# Antibody substitutions against a Pseudomonas protein

The target is a carboxypeptidase regulatory-like domain-containing protein from an unclassified Pseudomonas.

Target sequence: MTLSAPVFDPPGYKRDCVYVQGKGTPRTNIAIFQANSGNQLANVFCDENGHFSAILNINAIPGFTSGELTITARSALASDQSNWGPNQTLIVR

Starting antibody Fv, numbered sequentially along each chain: VH: QVQLQQSGAEVKKPGESLKISCEASGYDFTFFYIGWVRQMPGKGLEWMGIILPFFDSKRYSPPFQGQVTITADRSITTAYLEWSSLKASDTAMYYCARNTQITNSLSFGPWGQGTLVTVSS VL: DIQMTQSPDSLAVSLGERATINCESSQTLLLFGGKNNFLAWYQQKPGQPPKLLISWASNRASGVPDRFSGSGSGTSFTLTISSLQAEDVAVYYCQQYFTLPLTFGQGTRLEIK

Predicted structure:
Amino acid sequence: MTLSAPVFDPPGYKRDCVYVQGKGTPRTNIAIFQANSGNQLANVFCDENGHFSAILNINAIPGFTSGELTITARSALASDQSNWGPNQTLIVR
Amino acid sequence: QVQLQQSGAEVKKPGESLKISCEASGYDFTFFYIGWVRQMPGKGLEWMGIILPFFDSKRYSPPFQGQVTITADRSITTAYLEWSSLKASDTAMYYCARNTQITNSLSFGPWGQGTLVTVSS
Amino acid sequence: DIQMTQSPDSLAVSLGERATINCESSQTLLLFGGKNNFLAWYQQKPGQPPKLLISWASNRASGVPDRFSGSGSGTSFTLTISSLQAEDVAVYYCQQYFTLPLTFGQGTRLEIK
């Protein structure tokens, strides 16, 4: 079975956090990173319907407080991982 | 400091309902999971389920799915574990615990002090 | 579901000596392409809730003495107490958080010989 790269829904904001939702391969880990970096922002589970939800750990980005944040994700299992999904740019206020 | 304060010990009869609480303080309640863990007398730890208040999302371990209900009330920063009909086999210590990091670790700390539930005829 | 098996079920160790507790998972806890293992260790003293000792297989939690260390990768993990103290008498649990449901090992009881 081929793992599908995760795709984000349009982003949302609440209080001092950034959250994302999206779709990926059911029952896989969804690893979310700041694009072109090693900064992992979340690791969450995709549910049985292929939906995931995450609150991003903005504090994992050195020196970042606000502005544009580009993220990407991949699905993973112990023995396999997807390609990186499309980039998503967020505006962190 | 981060604290989880659980409700007091309960003595119940089979068939009765029960809702125990875990009041959180010292952190933003909505951003962290609260997990419930059962420990039967003389036995090990069993994960029952988790809730993330931000999304009101909950996941149960299969033996507990349909057997208990996990809820949270964000206005008083409190998580709950509820039985509609207790069985003698529900006699156990019940812990709540917060996960250690926003979104990427389901290791647990801190833990509540525990709520002893005794169900006997 | 990932089964977690600890060994031994119990052990007795003399004060100041090394104690070693093993934990084996039925599946790897290392995500493909990753370097971190999704494993935690807990200490539970009589009448107390569990206390987090180690996360990510080897990262000591805040306030945990240096004599506690975690090692291992994949399916095999070890908790080591380098010089046993009297206050280390407890039951120790490993726990995986690689996948749901979350699962604990059966526990290892540590006593002073």
């Amino acid at each position: 079975m081929t793992l599908s790269a995760p795709v984000f829904d349009p982003p949302g904001y609440k209080r001092d956090c950034v959250y994302v939702q999206g779709k990926g391969t059911p029952r896989t880990n969804i690893a979310i990173f700041q694009a072109n970096s090693g900064n992992q922002l979340a690791n969450v589970f995709c549910d049985e319907n292929g939906h995931f939800s995450a609150i991003l750990n903005i504090n994992a980005i050195p020196g970042f407080t606000s502005g544009e944040l580009t993220i990407t994700a991949r699905s993973a299992l112990a023995s396999d991982q997807s390609n990186w999904g499309p980039n998503q740019t967020l505006i962190v206020r | 400091q981060v604290q989880l304060q659980q409700s007091g010990a309960e003595v119940k009869k089979p068939g009765e309902s029960l809702k125990i609480s875990c009041e959180a303080s010292g952190y933003d309640f909505t951003f962290f999971y609260i997990g419930w863990v059962r420990q039967m007398p003389g036995k090990g730890l069993e994960w029952m389920g988790i809730i993330l208040p931000f999304f009101d999302s909950k996941r149960y371990s299969p033996p507990f799915q349909g057997q208990v209900t996990i809820t949270a009330d964000r206005s008083i920063t409190t998580a709950y574990l509820e039985w509609s009909s207790l069985k003698a086999s529900d006699t156990a210590m019940y812990y709540c615990a917060r996960n250690t990091q926003i979104t990427n670790s389901l290791s647990f700390g801190p833990w509540g002090q525990g709520t002893l539930v005794t169900v006997s005829s | 579901d990932i089964q977690m098996t600890q060994s031994p079920d119990s052990l007795a160790v003399s004060l100041g000596e090394r104690a070693t507790i093993n934990c084996e998972s039925s599946q790897t806890l290392l995500l493909f392409g990753g370097k971190n293992n999704f494993l935690a260790w807990y200490q539970q003293k009589p009448g107390q809730p569990p206390k987090l000792l180690i996360s990510w297989a080897s990262n000591r939690a805040s306030g945990v003495p240096d004599r506690f260390s975690g090692s291992g990768s994949g399916t095999s993990f070890t908790l080591t107490i380098s010089s046993l103290q009297a206050e280390d008498v407890a039951v120790y649990y490993c726990q995986q958080y690689f996948t749901l449901p979350l699962t604990f090992g059966q526990g290892t009881r540590l006593e002073i010989k």

All structures and binding changes described here come from computation, and none was measured in the lab.

## Heavy-chain loops on the target's strands

Do heavy-chain Phe31Leu and Asn104Leu disrupt the starting design's association with the target?

Prediction: No, association is promoted. In CDR-H1, Leu31 keeps the phenylalanine's contacts with target Cys17 and Ile55. In CDR-H3, Asn104 lay against target Ala42 and Asn43, whereas Leu104 meets Gln40, Ala42 and Asn57. Heavy-chain Asp28 loses its salt bridge to target Arg15. Added nonpolar packing may outweigh that loss, though neither substitution is tested alone. This mutant becomes the template, the best design so far, on which further substitutions are made.

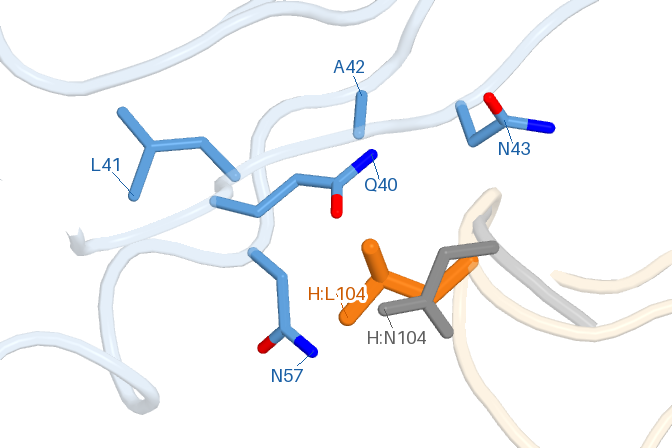
Heavy-chain Asn104Leu near target Gln40, Ala42 and Asn57, with the old side chain gray, the new one orange and target residues blue. These views use one predicted model apiece and draw its polar contacts as dashes; the text counts only contacts that most of the models share.

What do heavy-chain Leu31Ile and Phe55Gln do to the interaction with the target?

Prediction: They loosen it greatly, and no reliable bound arrangement emerges. In the template, Leu31 touches target Cys17 and Ile55, while Phe55 in CDR-H2 spreads across target Tyr19, Gln21, Ser53, Ala54 and Ile55. Replacing that broad ring with a flexible polar chain is a plausible cause, but isoleucine's different branching could contribute.

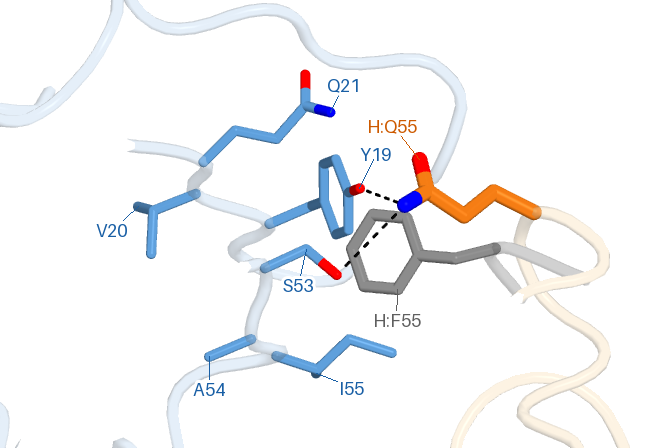
Heavy-chain Phe55Gln beside target Tyr19, Gln21, Ser53, Ala54 and Ile55.

What would you expect from heavy-chain Phe55Ile together with light-chain Thr99Gln?

Prediction: Expect weaker binding. Of the patch that Phe55 covered, Ile55 reaches only target Tyr19. Light-chain position 99, in CDR-L3, just grazes target Phe45 with either side chain. The shrunken heavy-chain contact is the likelier cause, suggesting that this site needs a ring's breadth as well as hydrophobicity.

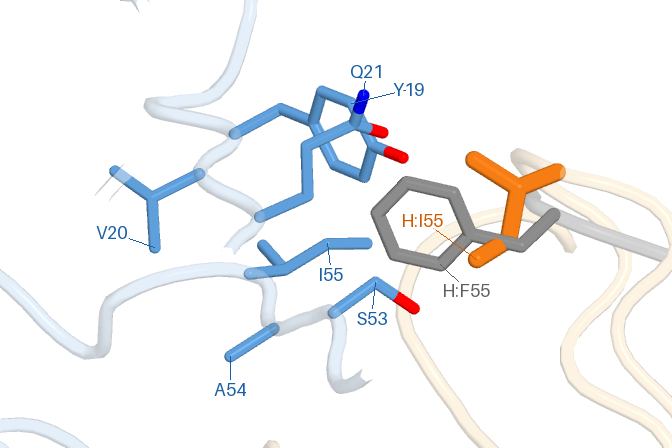
Heavy-chain Phe55Ile with target Tyr19, Gln21, Ser53, Ala54 and Ile55.

## Light-chain loops around target Phe45, Asn29 and Ala78

Do light-chain Thr99Ser and Leu100Val disrupt association?

Prediction: No, association is essentially unaffected, and the template stays. Ser99 brushes target Phe45 as threonine did, and Val100 rests on that ring as leucine did. A smaller nonpolar side chain at position 100 seems able to maintain the contact.

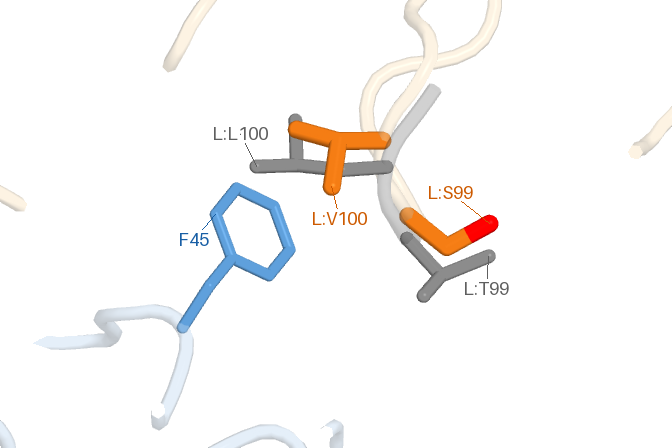
Light-chain Thr99Ser and Leu100Val next to target Phe45.

Say what heavy-chain Tyr33Asp and light-chain Phe98Leu do to the interaction.

Prediction: They loosen it severely, leaving the binder without a trustworthy placement. Tyr33, in CDR-H1, had only slight contact with target Val44. Phe98, in CDR-L3, lay against target Leu77 and Ala78 and made a backbone hydrogen bond to Asn29. Exchanging a tyrosine ring for a charge might unsettle the neighbouring loops, but the two effects cannot be separated.

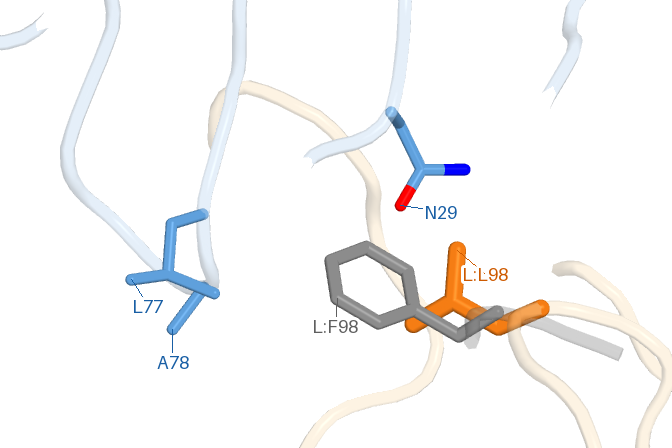
Light-chain Phe98Leu near target Asn29, Leu77 and Ala78.

What would you expect if light-chain Phe32Lys were tested against the target?

Prediction: Expect weaker binding, most likely. Phe32, in CDR-L1, lies along the target loop at Ser79, Asp80 and Gln81. Lys32 keeps only the packing on Gln81 and makes backbone hydrogen bonds to target Arg74 and Gln81. The pose shifts: light-chain Thr28 leaves target Ala78, and light-chain Leu31 trades target Ala76 for Phe33 and Gln81. On this template, the new bonds apparently do not repay the disturbed packing.

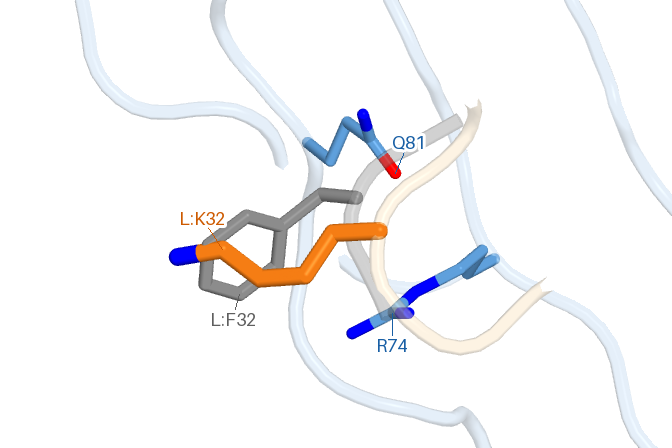
Light-chain Phe32Lys with target Arg74 and Gln81, the old binder laid onto the new pose.

Does light-chain Leu31Asn disrupt association?

Prediction: Yes, association is disrupted. Leu31, in CDR-L1, sat against target Asn29 and Ala76, whereas Asn31 hydrogen-bonds to target Gln40. Other hydrogen bonds appear, from heavy-chain Arg59 to the backbone of target Cys46 and from light-chain Thr99 to target Asn29. However, light-chain Thr28 and Phe98 come off target Ala78, which light-chain Gln27 now touches, and heavy-chain Phe55 loses target Gln21. Leucine's nonpolar fit probably helps seat the whole binder.

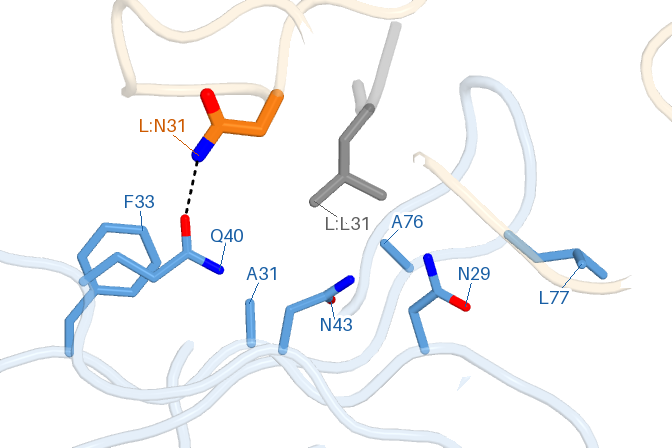
Light-chain Leu31Asn among target Asn29, Gln40, Ala76 and Leu77.

## CDR-H1, CDR-H2 and neighbouring CDR-L3

What do heavy-chain Asp28Gln and Leu52Val do to the interaction?

Prediction: They loosen it. Position 28 has no lasting target contact in either the template or the mutant. Leu52, in CDR-H2, reaches target Ile55, but the shorter valine does not. That lost hydrophobic contact is the more evident explanation. Heavy-chain Arg74 also leaves the vicinity of target Lys14, but any relief of charge repulsion seems insufficient.

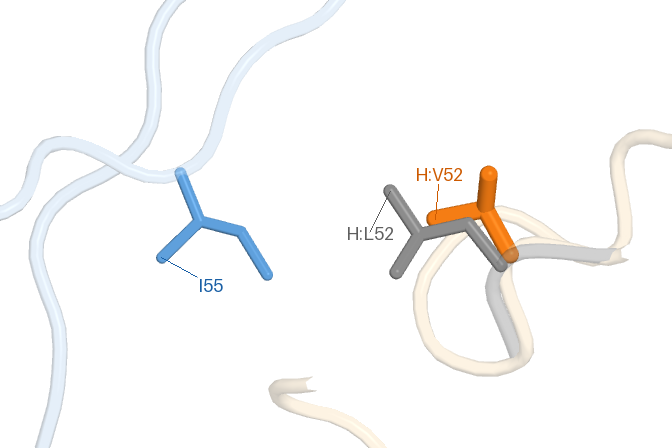
Heavy-chain Leu52Val beside target Ile55.

What would you expect from heavy-chain Tyr33Val combined with heavy-chain Phe55Asn?

Prediction: Expect much weaker binding, with no dependable model of the complex. Both substitutions remove a ring, one at the edge of target Val44 and the other over the patch around target Tyr19 and Ile55. A small polar asparagine is unlikely to cover that patch, consistent with the earlier mutants at position 55. The share due to Val33 is unknown.

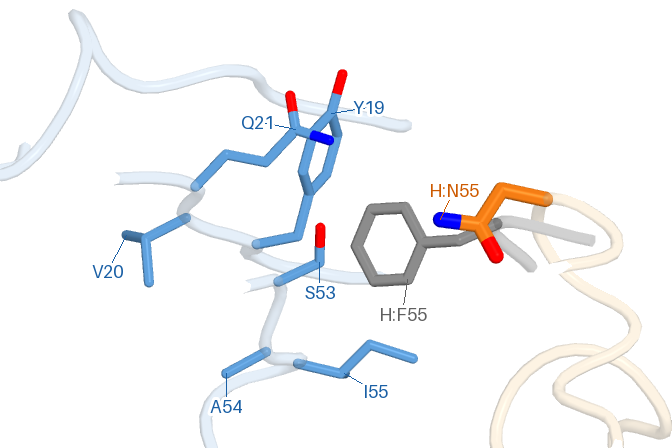
Heavy-chain Phe55Asn laid onto the template's pose, near target Tyr19, Gln21, Ser53 and Ile55.

Do heavy-chain Phe55Asn and light-chain Leu100Asn disrupt association?

Prediction: Yes, association is badly disrupted, and the binder finds no convincing position. Polar amides replace the nonpolar groups on target Tyr19 and Phe45, and burying an amide without a hydrogen-bond partner is generally costly. Every mutant lacking heavy-chain Phe55 has fared worse, so this result cannot show whether Asn100 is harmful by itself.

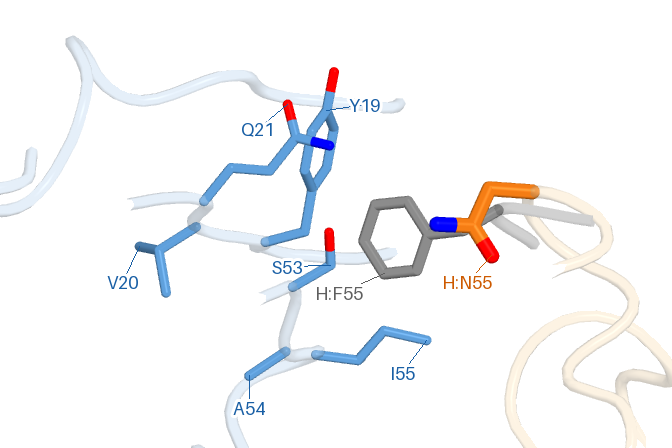
Heavy-chain Phe55Asn facing target Tyr19, Ser53, Ala54 and Ile55, overlaid on the template's pose.

Say what heavy-chain Tyr33Leu and light-chain Phe98Lys do to the interaction.

Prediction: They loosen it sharply, and the bound geometry becomes uncertain. Lysine brings a charge to where Phe98 met target Leu77 and Ala78, which may be unfavorable. Yet every mutant replacing heavy-chain Tyr33 has fared very poorly, always alongside another substitution. Its slight contact with target Val44 does not explain that pattern, so it may support the binder's own loops.

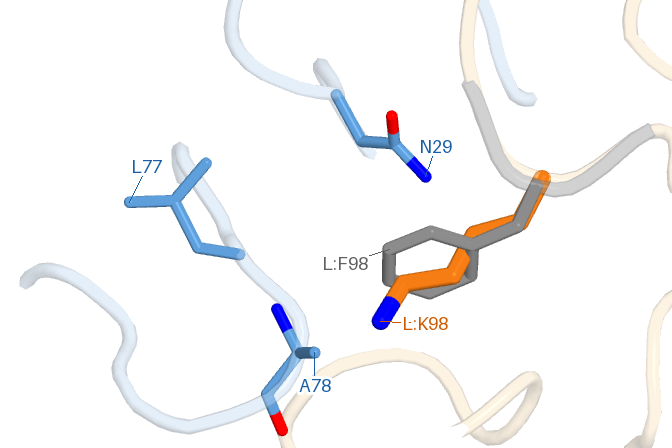
Light-chain Phe98Lys laid onto the template's pose, near target Asn29, Leu77 and Ala78.

## CDR-L1 and CDR-L3 along the target loop

What would you expect from light-chain Phe32Gln and Phe98Gln together?

Prediction: Expect weaker binding. Gln32 packs against target Gln81 and makes a backbone hydrogen bond to it, but loses Ser79 and Asp80. Gln98 keeps the backbone bond to target Asn29 and exchanges packing on Leu77 and Ala78 for a hydrogen bond to the Ala78 backbone. Light-chain Leu31 also leaves target Ala76. As with light-chain Leu31Asn, extra hydrogen bonds seem not to compensate for displaced packing.

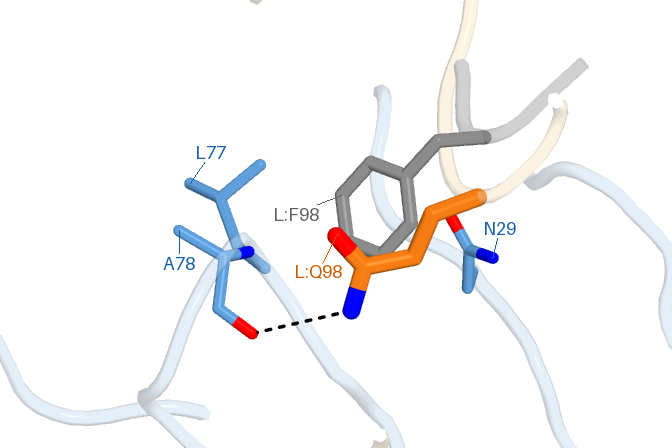
Light-chain Phe98Gln with target Asn29, Leu77 and Ala78.

Do light-chain Phe98Ile and Thr99Ser disrupt association?

Prediction: No, association is promoted, and this mutant becomes the template. Ile98 retains the backbone hydrogen bond to target Asn29 but gives up the ring's packing on Leu77 and Ala78. Ser99 still only skims target Phe45. These contacts do not explain the gain. Ser99 made no evident difference when paired with Val100, which points tentatively to Ile98, and a ring is evidently not required at position 98.

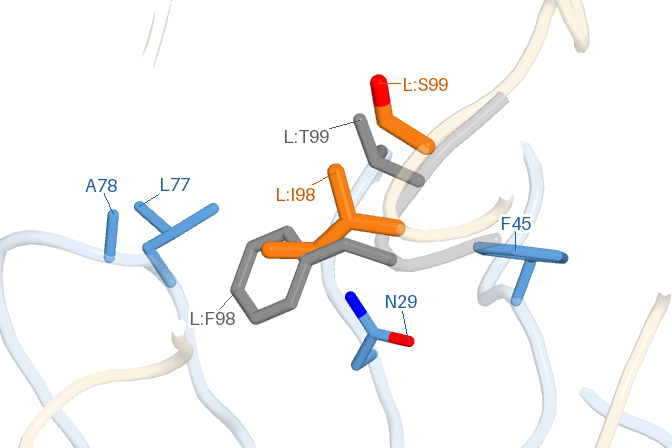
Light-chain Phe98Ile and Thr99Ser near target Asn29, Phe45, Leu77 and Ala78.

What do light-chain Leu31Val and Leu100Val do to the interaction?

Prediction: They loosen it greatly. Leu31 nestled against target Asn29, Ala76 and Leu77, whereas Val31 merely grazes target Ala31. Neighbouring light-chain Phe32 shifts toward target Arg74, losing its backbone hydrogen bond with Leu77 and its packing on Ser79 and Asp80. Val100 still rests on target Phe45 and was tolerated earlier, so Val31 is the likelier cause. Together with the asparagine mutant, this suggests that light-chain position 31 needs leucine's reach as well as its nonpolar character.

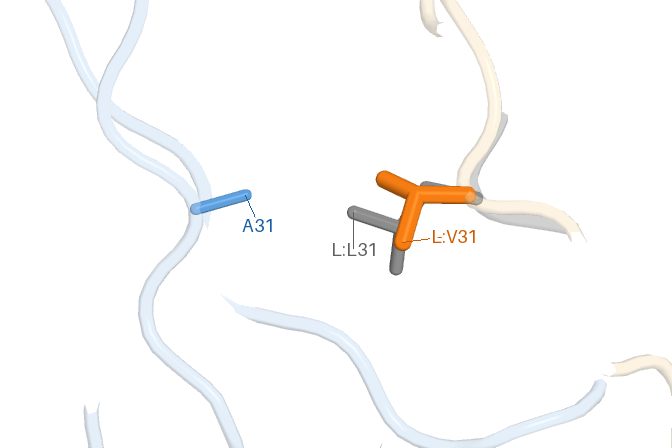
Light-chain Leu31Val near target Ala31, with the old binder laid onto the new pose.

## CDR-H3 and the flanking loops

What would you expect if heavy-chain Thr103Ser were tested against the target?

Prediction: Expect stronger binding, probably. Like threonine, Ser103 pairs its backbone with that of target Asn43 and hydrogen-bonds to the backbone of target Ile55. Its packing moves from Ile55 to Ala42, and heavy-chain Ile102 gains packing and a backbone hydrogen bond with target Asn57. Removing a methyl group while keeping the hydroxyl may let CDR-H3 settle more closely against the strands. This mutant becomes the template.

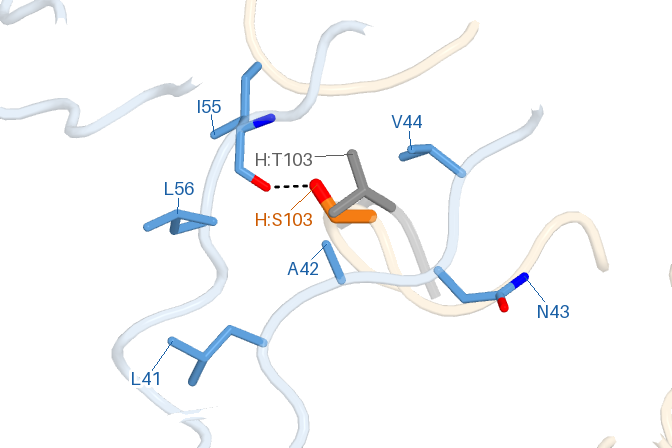
Heavy-chain Thr103Ser among target Ala42, Asn43, Val44 and Ile55.

Does heavy-chain Arg59Tyr disrupt association?

Prediction: No, association is about the same, and the template is kept. Arg59, in CDR-H2, lies against target Asp47, while Tyr59 makes no persistent contact. Despite the opposite charges, the arginine's contact appears to contribute little.

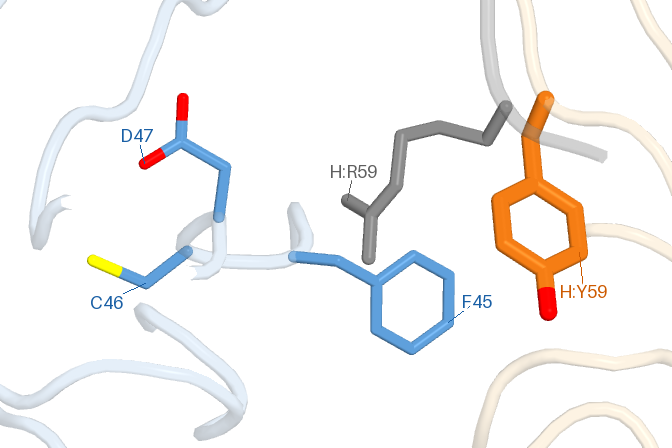
Heavy-chain Arg59Tyr near target Phe45, Cys46 and Asp47.

Say what heavy-chain Leu52Ile and light-chain Phe32Lys do to the interaction.

Prediction: Nothing notable; the interaction holds and the template stays. Heavy-chain Ile52 preserves the contact with target Ile55 that valine lost. Lys32 loses target Ala78 but keeps the backbone hydrogen bond with Leu77 and packing along Ser79, Asp80 and Gln81. The same lysine was detrimental on an earlier template, where the pose shifted. Its effect may therefore depend on how CDR-L1 is seated, although compensation by Ile52 cannot be excluded.

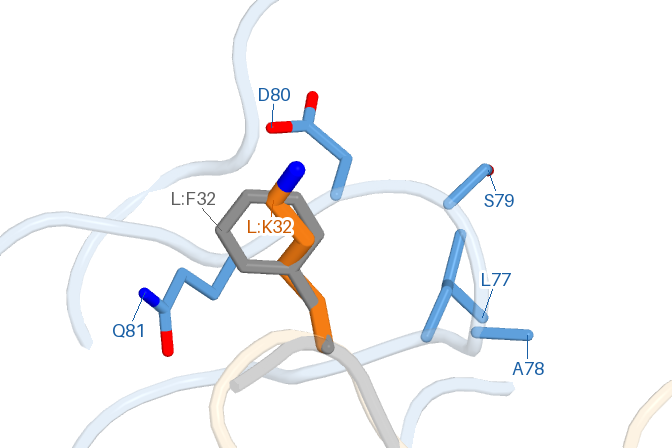
Light-chain Phe32Lys along target Leu77, Ala78, Ser79, Asp80 and Gln81.

## The complex as a whole

The best design carries heavy-chain Phe31Leu, Thr103Ser and Asn104Leu with light-chain Phe98Ile and Thr99Ser. It is predicted to bind far better than the starting design, with moderate confidence in the modelled interface.

Final sequence: VH: QVQLQQSGAEVKKPGESLKISCEASGYDFTLFYIGWVRQMPGKGLEWMGIILPFFDSKRYSPPFQGQVTITADRSITTAYLEWSSLKASDTAMYYCARNTQISLSLSFGPWGQGTLVTVSS VL: DIQMTQSPDSLAVSLGERATINCESSQTLLLFGGKNNFLAWYQQKPGQPPKLLISWASNRASGVPDRFSGSGSGTSFTLTISSLQAEDVAVYYCQQYISLPLTFGQGTRLEIK

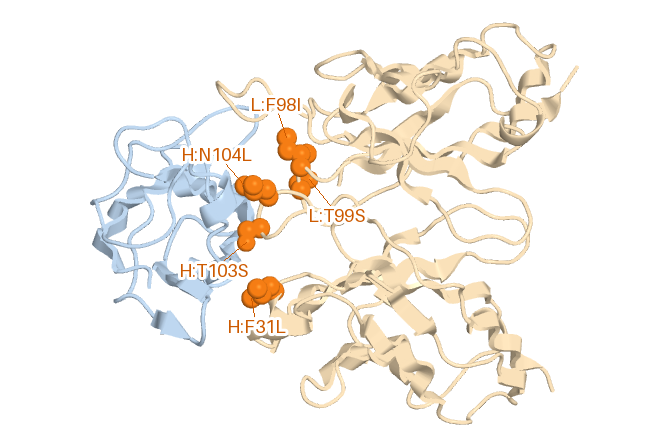
The whole final complex, with the target pale blue, the binder pale orange and side chains that differ from the start as orange spheres.

## What the target wants from a binder

The predictions favor broad nonpolar coverage of the target's strands around Cys17, Tyr19 and Ile55. In the heavy chain, this comes from Phe55, the untested Phe54, Leu31, and leucine or isoleucine at position 52. In CDR-H3 they favor a small hydroxyl-bearing serine at position 103, bonded to the backbones of target Asn43 and Ile55, between nonpolar Ile102 and Leu104.

In the light chain, they favor Leu31 against target Asn29, Ala76 and Leu77. Phenylalanine at position 32 is the safer choice along target Leu77 to Gln81, with lysine tolerated in only one setting. Ile98 paired with Ser99 is favored, and either leucine or valine at position 100 can cover target Phe45. Heavy-chain position 59 appears permissive.

The predictions argue against shortening light-chain Leu31 or heavy-chain Leu52, and against trading established packing for polar side chains merely to add hydrogen bonds. They also favor leaving heavy-chain Phe55 and Tyr33 in place, although the evidence for both comes only from paired substitutions.